# Editing a minibinder against a Eubacteriales cytoplasmic protein

The target was a cytoplasmic protein from Eubacteriales. Its site comprised an exposed β-strand edge, the adjoining sheet face and a neighbouring helix.

Target sequence: MADLENMAFLKLRPVSDTRLTEQVTPLLCPGEKIVQQYQGIRDGVLFTDRRIIAVNTQGFTGRKKAFVAMPYSRIQAYSIESAGVIDFDSEVRIWLAGLGMATFELVAGADIFALARLIGSGVPT

Starting minibinder, 63 residues: EKAKLTGREFIIYSEKSGIIQYLFNKETPKGETRPLILGFFPTISKEEAEKIFKEQLEEFLKK

Backbone model:
Amino acid sequence: MADLENMAFLKLRPVSDTRLTEQVTPLLCPGEKIVQQYQGIRDGVLFTDRRIIAVNTQGFTGRKKAFVAMPYSRIQAYSIESAGVIDFDSEVRIWLAGLGMATFELVAGADIFALARLIGSGVPT
Amino acid sequence: EKAKLTGREFIIYSEKSGIIQYLFNKETPKGETRPLILGFFPTISKEEAEKIFKEQLEEFLKK
């Protein structure tokens, strides 16, 4: 069994428009729309209407970036735990078929119920 | 704790998508309410779903 818990994205704050948006836009499918964005110091994640796109900065210099696409159609399960209802830190776990689990730590400001609705409404296209 | 109870547990099943969602709430010793949401897609095996459900709920309740 592969250990994928090293796929962790930490201290992600909600954002509306960043360098991450610019870097990911060329990778989007025709008609694909960004719904929510989160930015950390070295990491970022976008939730689109079709998939999760996670960005991890590699190496000490920050010159390399890894982009990981996690289509909602490949998700088998998810959990969202929060320290409270609004303006609290949250932890999101995504279980993917054949790949294990990815973890996203969202700092205060995340709307976990809107996120749960987005993930649960994800339908393969 | 059981789903479909008075605001502490909640199950949503979508016949269109086949997704099952659970909402659990617990109170900490300081009286804070903390939610846990678990969602399962129809593509997951029953065995794997039961494993995740038990492990995540047990971890949540121990905190």

Binder strand 3 paired with the target's edge, with P35, I37, G39 and the loop residue F41 making backbone hydrogen bonds to target S82, I80, Y78 and Q76. Binder strand 2 lay against target Y78, F113 and G120, while the binder's helix crossed target E81, R93 and W95.

All structures and binding effects here were computed rather than measured.

## Trial 1

The variant with L to M at position 38 and F to G at position 60 was predicted to preserve affinity. Binder L38 had rested on target S79, and F60 on target E81, but their replacements only grazed the surface. Binder K26 took over from K63 in a salt bridge to E81, perhaps compensating. The starting design remained the incumbent.

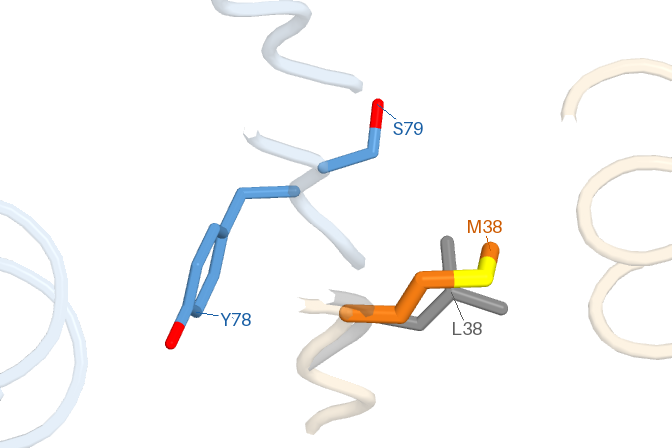
L to M at position 38, with the old side chain gray, the new one orange, and target Y78 and S79 blue. Each close-up shows one of several predicted models, with close polar atoms joined by dashes; the description keeps to bonds found in a majority of the models.

## Trial 2

In silico, S to T at position 17 with P to I at position 35 raised predicted affinity, and both were kept. Binder T17 brushed target G120 and S121, where serine had made no lasting contact. Binder I35 retained the backbone bond to target S82 but lost proline's packing on S82, G84 and I112. Proline fits strands poorly, so its removal may have helped, though neither edit was isolated.

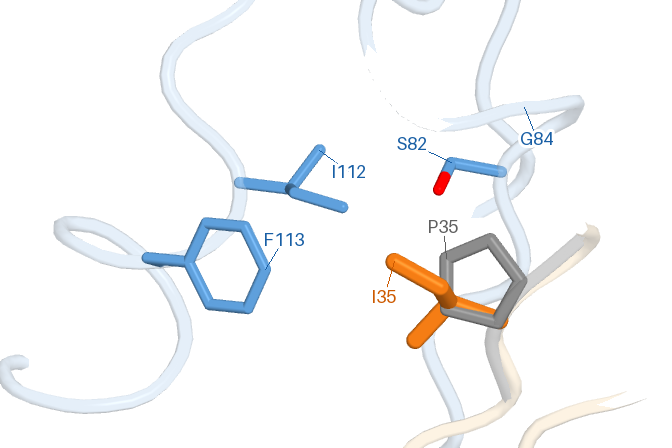
P to I at position 35, beside target S82, G84, I112 and F113.

## Trial 3

The short version for Q to N at position 21 and E to K at position 48: no expected change in binding. Binder N21 still hydrogen-bonded to target Y78 but lost its packing there and a bond to the A116 backbone. Binder K48 turned a glancing contact with target Q76 into a hydrogen bond, possibly offsetting this. The incumbent stayed.

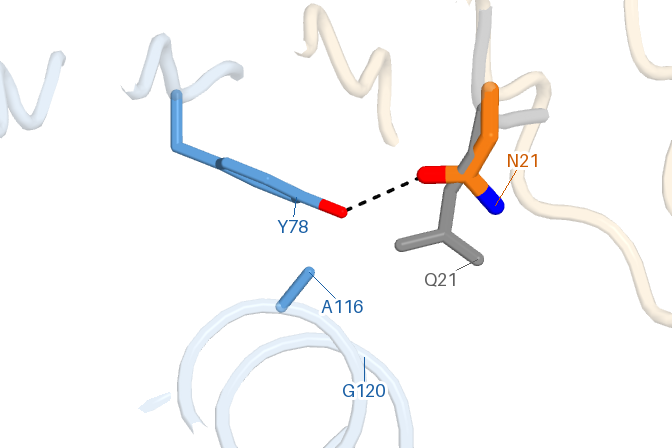
Q to N at position 21, with target Y78, A116 and G120.

## Trial 4

The variant with F to E at position 10 and F to K at position 53 was predicted to enhance affinity and became the incumbent. Neither position, in binder strand 1 or the helix, steadily touched the target before or after. Binder Q21 even lost its bond to the target A116 backbone, so the contacts did not explain the gain.

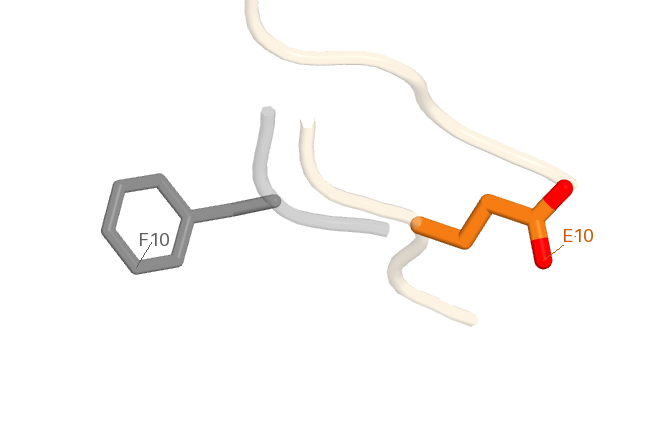
F to E at position 10, with the old binder laid onto the new pose and no target residue near enough to draw.

## Trial 5

In silico, S to N at position 14 with I to L at position 19 improved predicted affinity, and both were carried forward. Position 14 stayed off the interface. Binder L19 kept the contact with target G120 and also reached Y78, while binder F41 settled against target G120 and G122. Leucine's shape may have fitted better between strand and helix, but N14 could also have contributed.

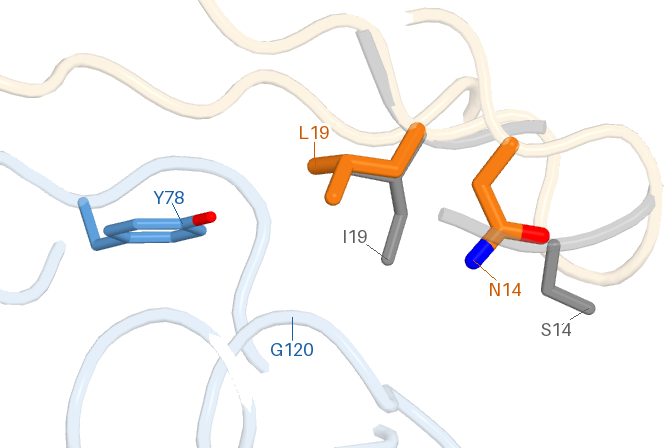
I to L at position 19 and S to N at position 14, with target Y78 and G120.

## Trial 6

For T to E at position 33, the prediction was far weaker binding, and the edit was dropped. Binder T33 had only skimmed target A83 and G84, yet the variant could not be placed reliably on the target. A longer, negatively charged side chain may have been unwelcome beside that loop, though there were no dependable new contacts to confirm it.

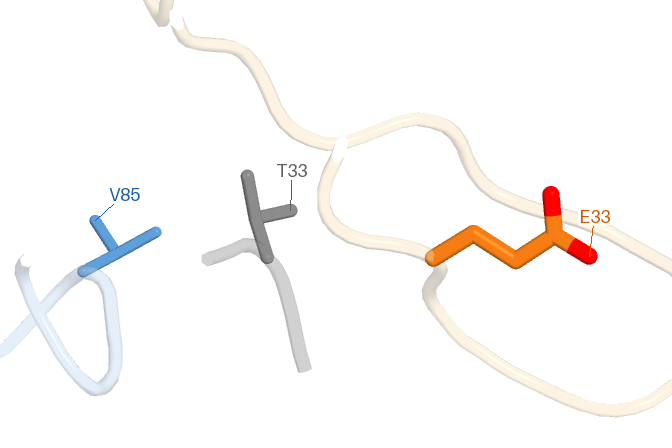
T to E at position 33 near target V85, with the variant laid onto the earlier design's pose.

## Trial 7

The variant with R to E at position 34 and I to L at position 35 was predicted to lower affinity and was discarded. Binder R34 had formed a salt bridge with target E81, whereas E34 put like charges together. Binder L35 kept the backbone bond but shifted its packing from target I112 to V85 and F113. Repulsion was a plausible cause, inseparable here from that shift.

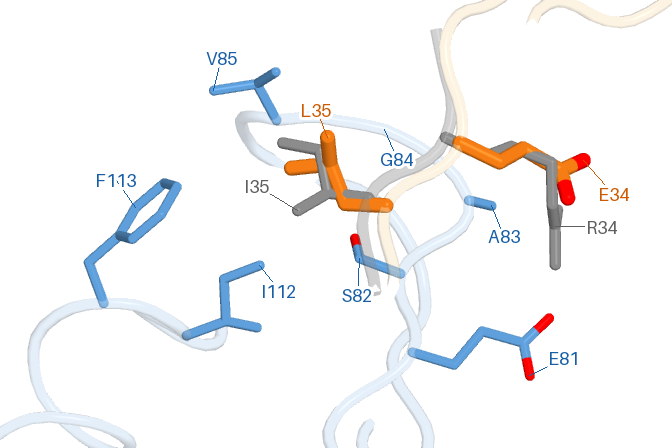
R to E at position 34 and I to L at position 35, with target E81 through V85, I112 and F113.

## Trial 8

In silico, L to A at position 23 with L to I at position 38 left predicted affinity about level, so the incumbent stood. Binder A23 lost a faint contact with target F113, and I38 only grazed target Y78 and S79, where leucine had packed against S79. Neither leucine appeared essential.

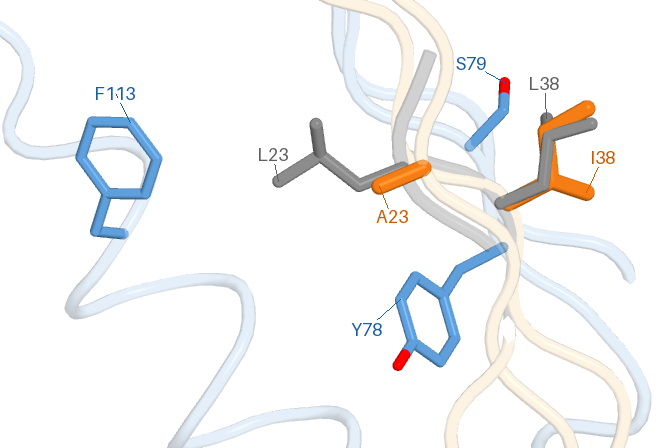
L to I at position 38 and L to A at position 23, with target Y78, S79 and F113.

## Trial 9

The short version for I to K at position 35 and L to Y at position 38: similar predicted binding, with neither edit kept. Binder K35 held the backbone bond and moved from target I112 to F113, presumably using its aliphatic stem. Binder Y38 lay on target A77 instead of S79. Binder R34 also lost its salt bridge to target E81, suggesting that this pair was dispensable.

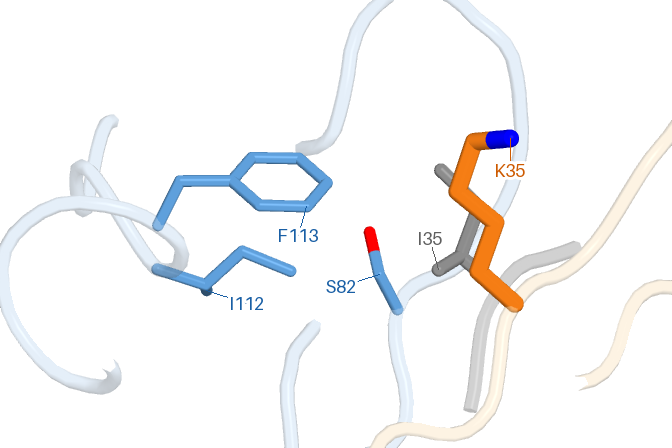
I to K at position 35, beside target S82, I112 and F113.

## Trial 10

The variant with I to R at position 37 and K to Y at position 63 was computed to preserve affinity and was not adopted. Binder R37 exchanged packing on target F113 and A116 for Y78, while Y63 gave up the salt bridge to target E81. The backbone bond from position 37 to target I80 survived, which may explain the tolerance.

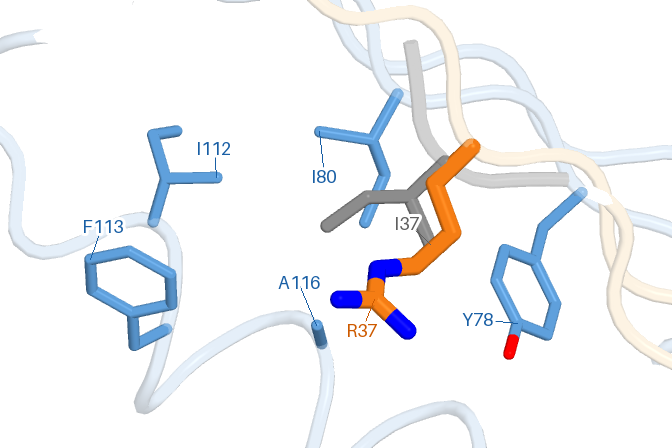
I to R at position 37, with target Y78, I80, I112, F113 and A116.

## Trial 11

In silico, T to S at position 33 with K to N at position 63 made little difference to predicted affinity, and the incumbent remained. Binder S33, small and neutral like threonine, still brushed target A83. Binder N63 lost lysine's contacts with target E81, again at no evident cost.

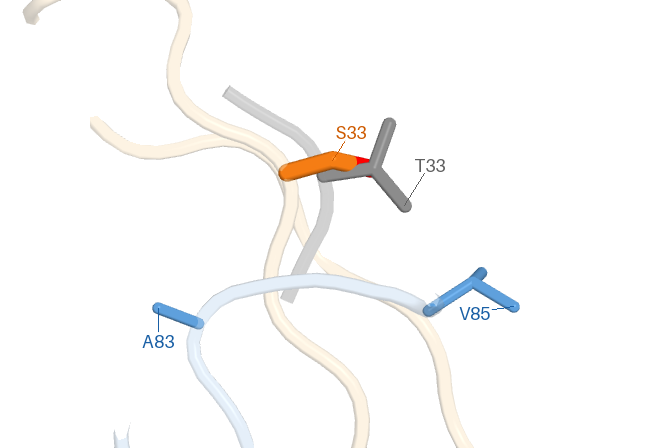
T to S at position 33, near target A83 and V85.

## Trial 12

For I to T at position 12, the prediction was better binding, and this variant became the incumbent. Neither side chain, on binder strand 1, made a persistent target contact. Threonine keeps the β-branching while adding polarity, so an effect on the binder's own fold was conceivable, but the interface offered no explanation.

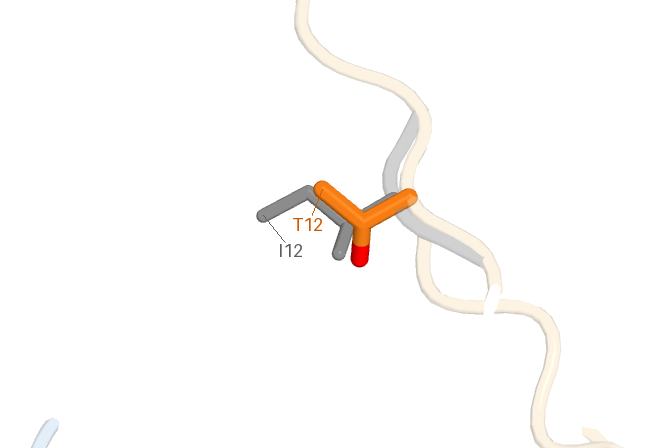
I to T at position 12, with no target residue close enough to draw.

## Trial 13

The variant with L to S at position 19 and Q to N at position 21 was predicted to lower affinity and was set aside. Binder S19 lost leucine's packing on target Y78 and scarcely reached G120, while N21 kept the hydrogen bond to Y78. Since N21 had been tolerated in trial 3, the lost hydrophobic bulk at position 19 seemed the likelier cause.

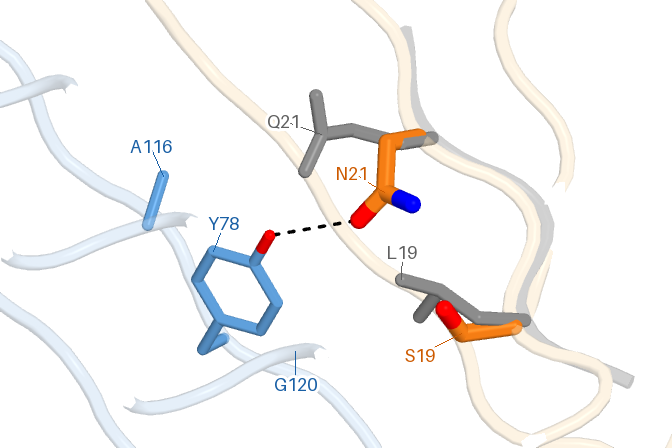
L to S at position 19 and Q to N at position 21, with target Y78, A116 and G120.

## Trial 14

In silico, L to Y at position 36 reduced predicted affinity, so leucine stayed. Binder Y36 still lay against target E81 and added packing and a hydrogen bond to S79, but binder T43 lost its backbone bond to target Q76. The larger ring may have disturbed the binder's seating despite its local gains.

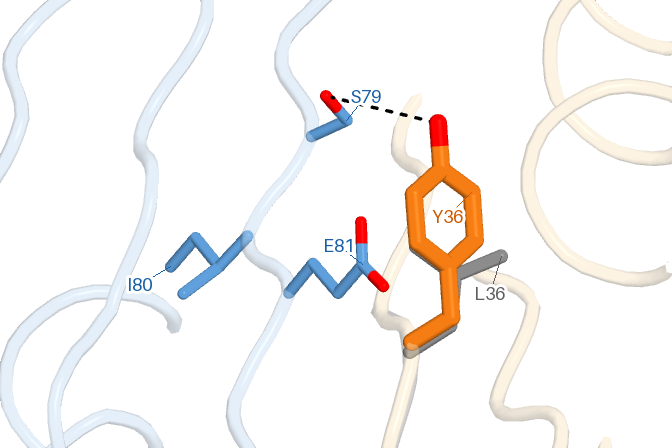
L to Y at position 36, with target S79, I80 and E81.

## Trial 15

The short version for Q to F at position 21 and L to I at position 38: far worse predicted binding, with neither edit kept. Binder F21 could not supply glutamine's hydrogen bond to target Y78, and binder L19 also slipped off that ring. Binder I38 loosened its contact with target S79, as it had without penalty in trial 8, so suspicion fell mainly on position 21.

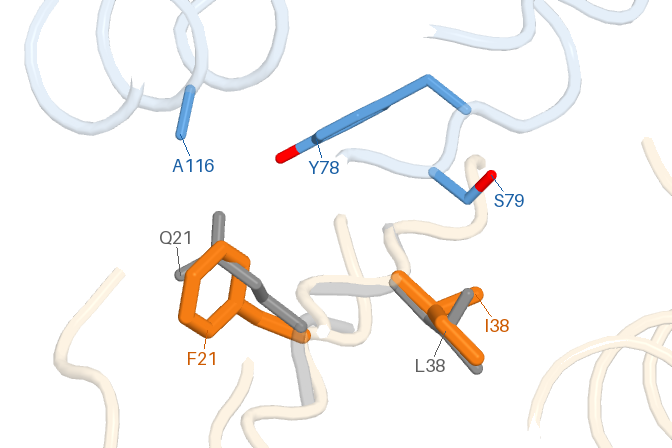
L to I at position 38 and Q to F at position 21, with target Y78, S79 and A116.

## Trial 16

The variant with T to I at position 12 and I to P at position 35 was predicted to lower affinity sharply and was rejected. Binder I35 had bonded to the target S82 backbone and packed on I112 and F113, but now no trustworthy binding arrangement emerged. Both edits undid earlier accepted changes, and their shares of the loss could not be separated.

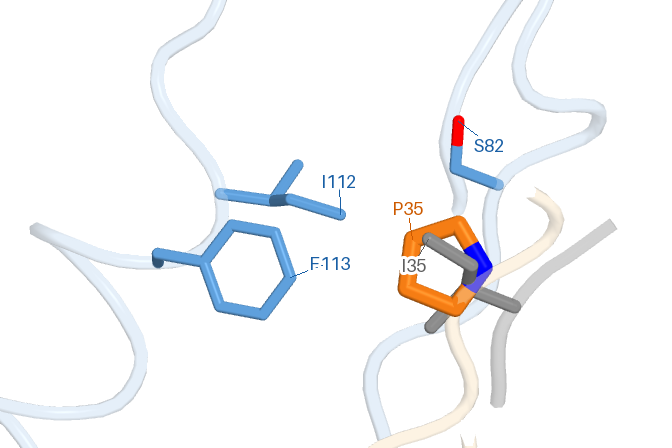
I to P at position 35, beside target S82, I112 and F113.

## Trial 17

In silico, I to E at position 35 weakened predicted binding, leaving the incumbent in place. Binder E35 retained the backbone pairing with target S82, added a hydrogen bond there and still met F113, but lost I112. A carboxylate probably suited this hydrophobic patch poorly, whereas lysine's longer stem had been accommodated.

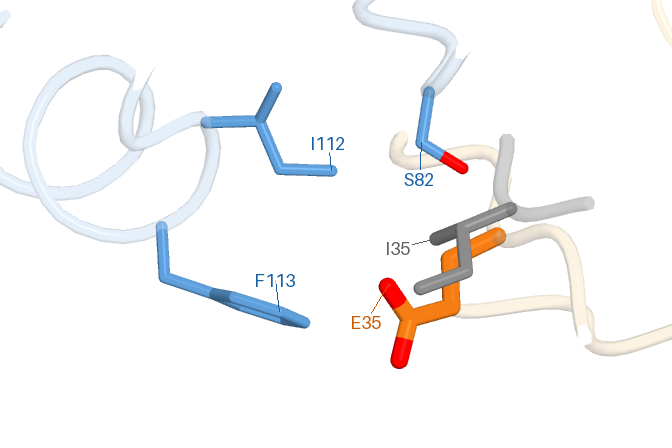
I to E at position 35, beside target S82, I112 and F113.

## The final design and what the target wants

The best design came from trial 12, with a confidently modelled interface and far better predicted binding than the start. It carried E10, T12, N14, T17, L19, I35 and K53.

Final sequence: EKAKLTGREEITYNEKTGLIQYLFNKETPKGETRILILGFFPTISKEEAEKIKKEQLEEFLKK

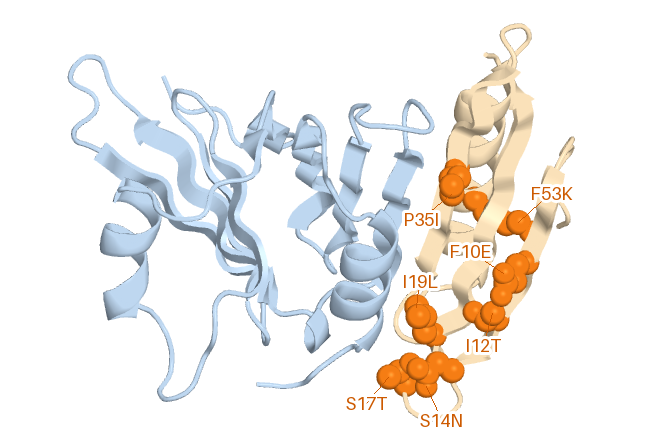
The final complex, with the target pale blue, the binder pale orange and side chains that differ from the start as orange spheres.

The predictions favored a binder that extended the target's sheet through backbone bonds at positions 35, 37, 39 and 41. Isoleucine suited position 35, against target I112 and F113. Around target Y78, they favored leucine at binder position 19 and a hydrogen-bonding amide at 21. Binder F41 near target Y78, and binder I52, Q56 and E59 over target R93 and W95, also carried the interface but were never edited. Positions 23, 37, 38, 60 and 63 tolerated change in paired edits, and some gains came from polar residues away from the interface.

The predictions disfavored glutamate at binder positions 33 and 35 and tyrosine at 36. With less certainty, because these came in pairs, they also argued against serine at 19, phenylalanine at 21, glutamate at 34 and proline at 35.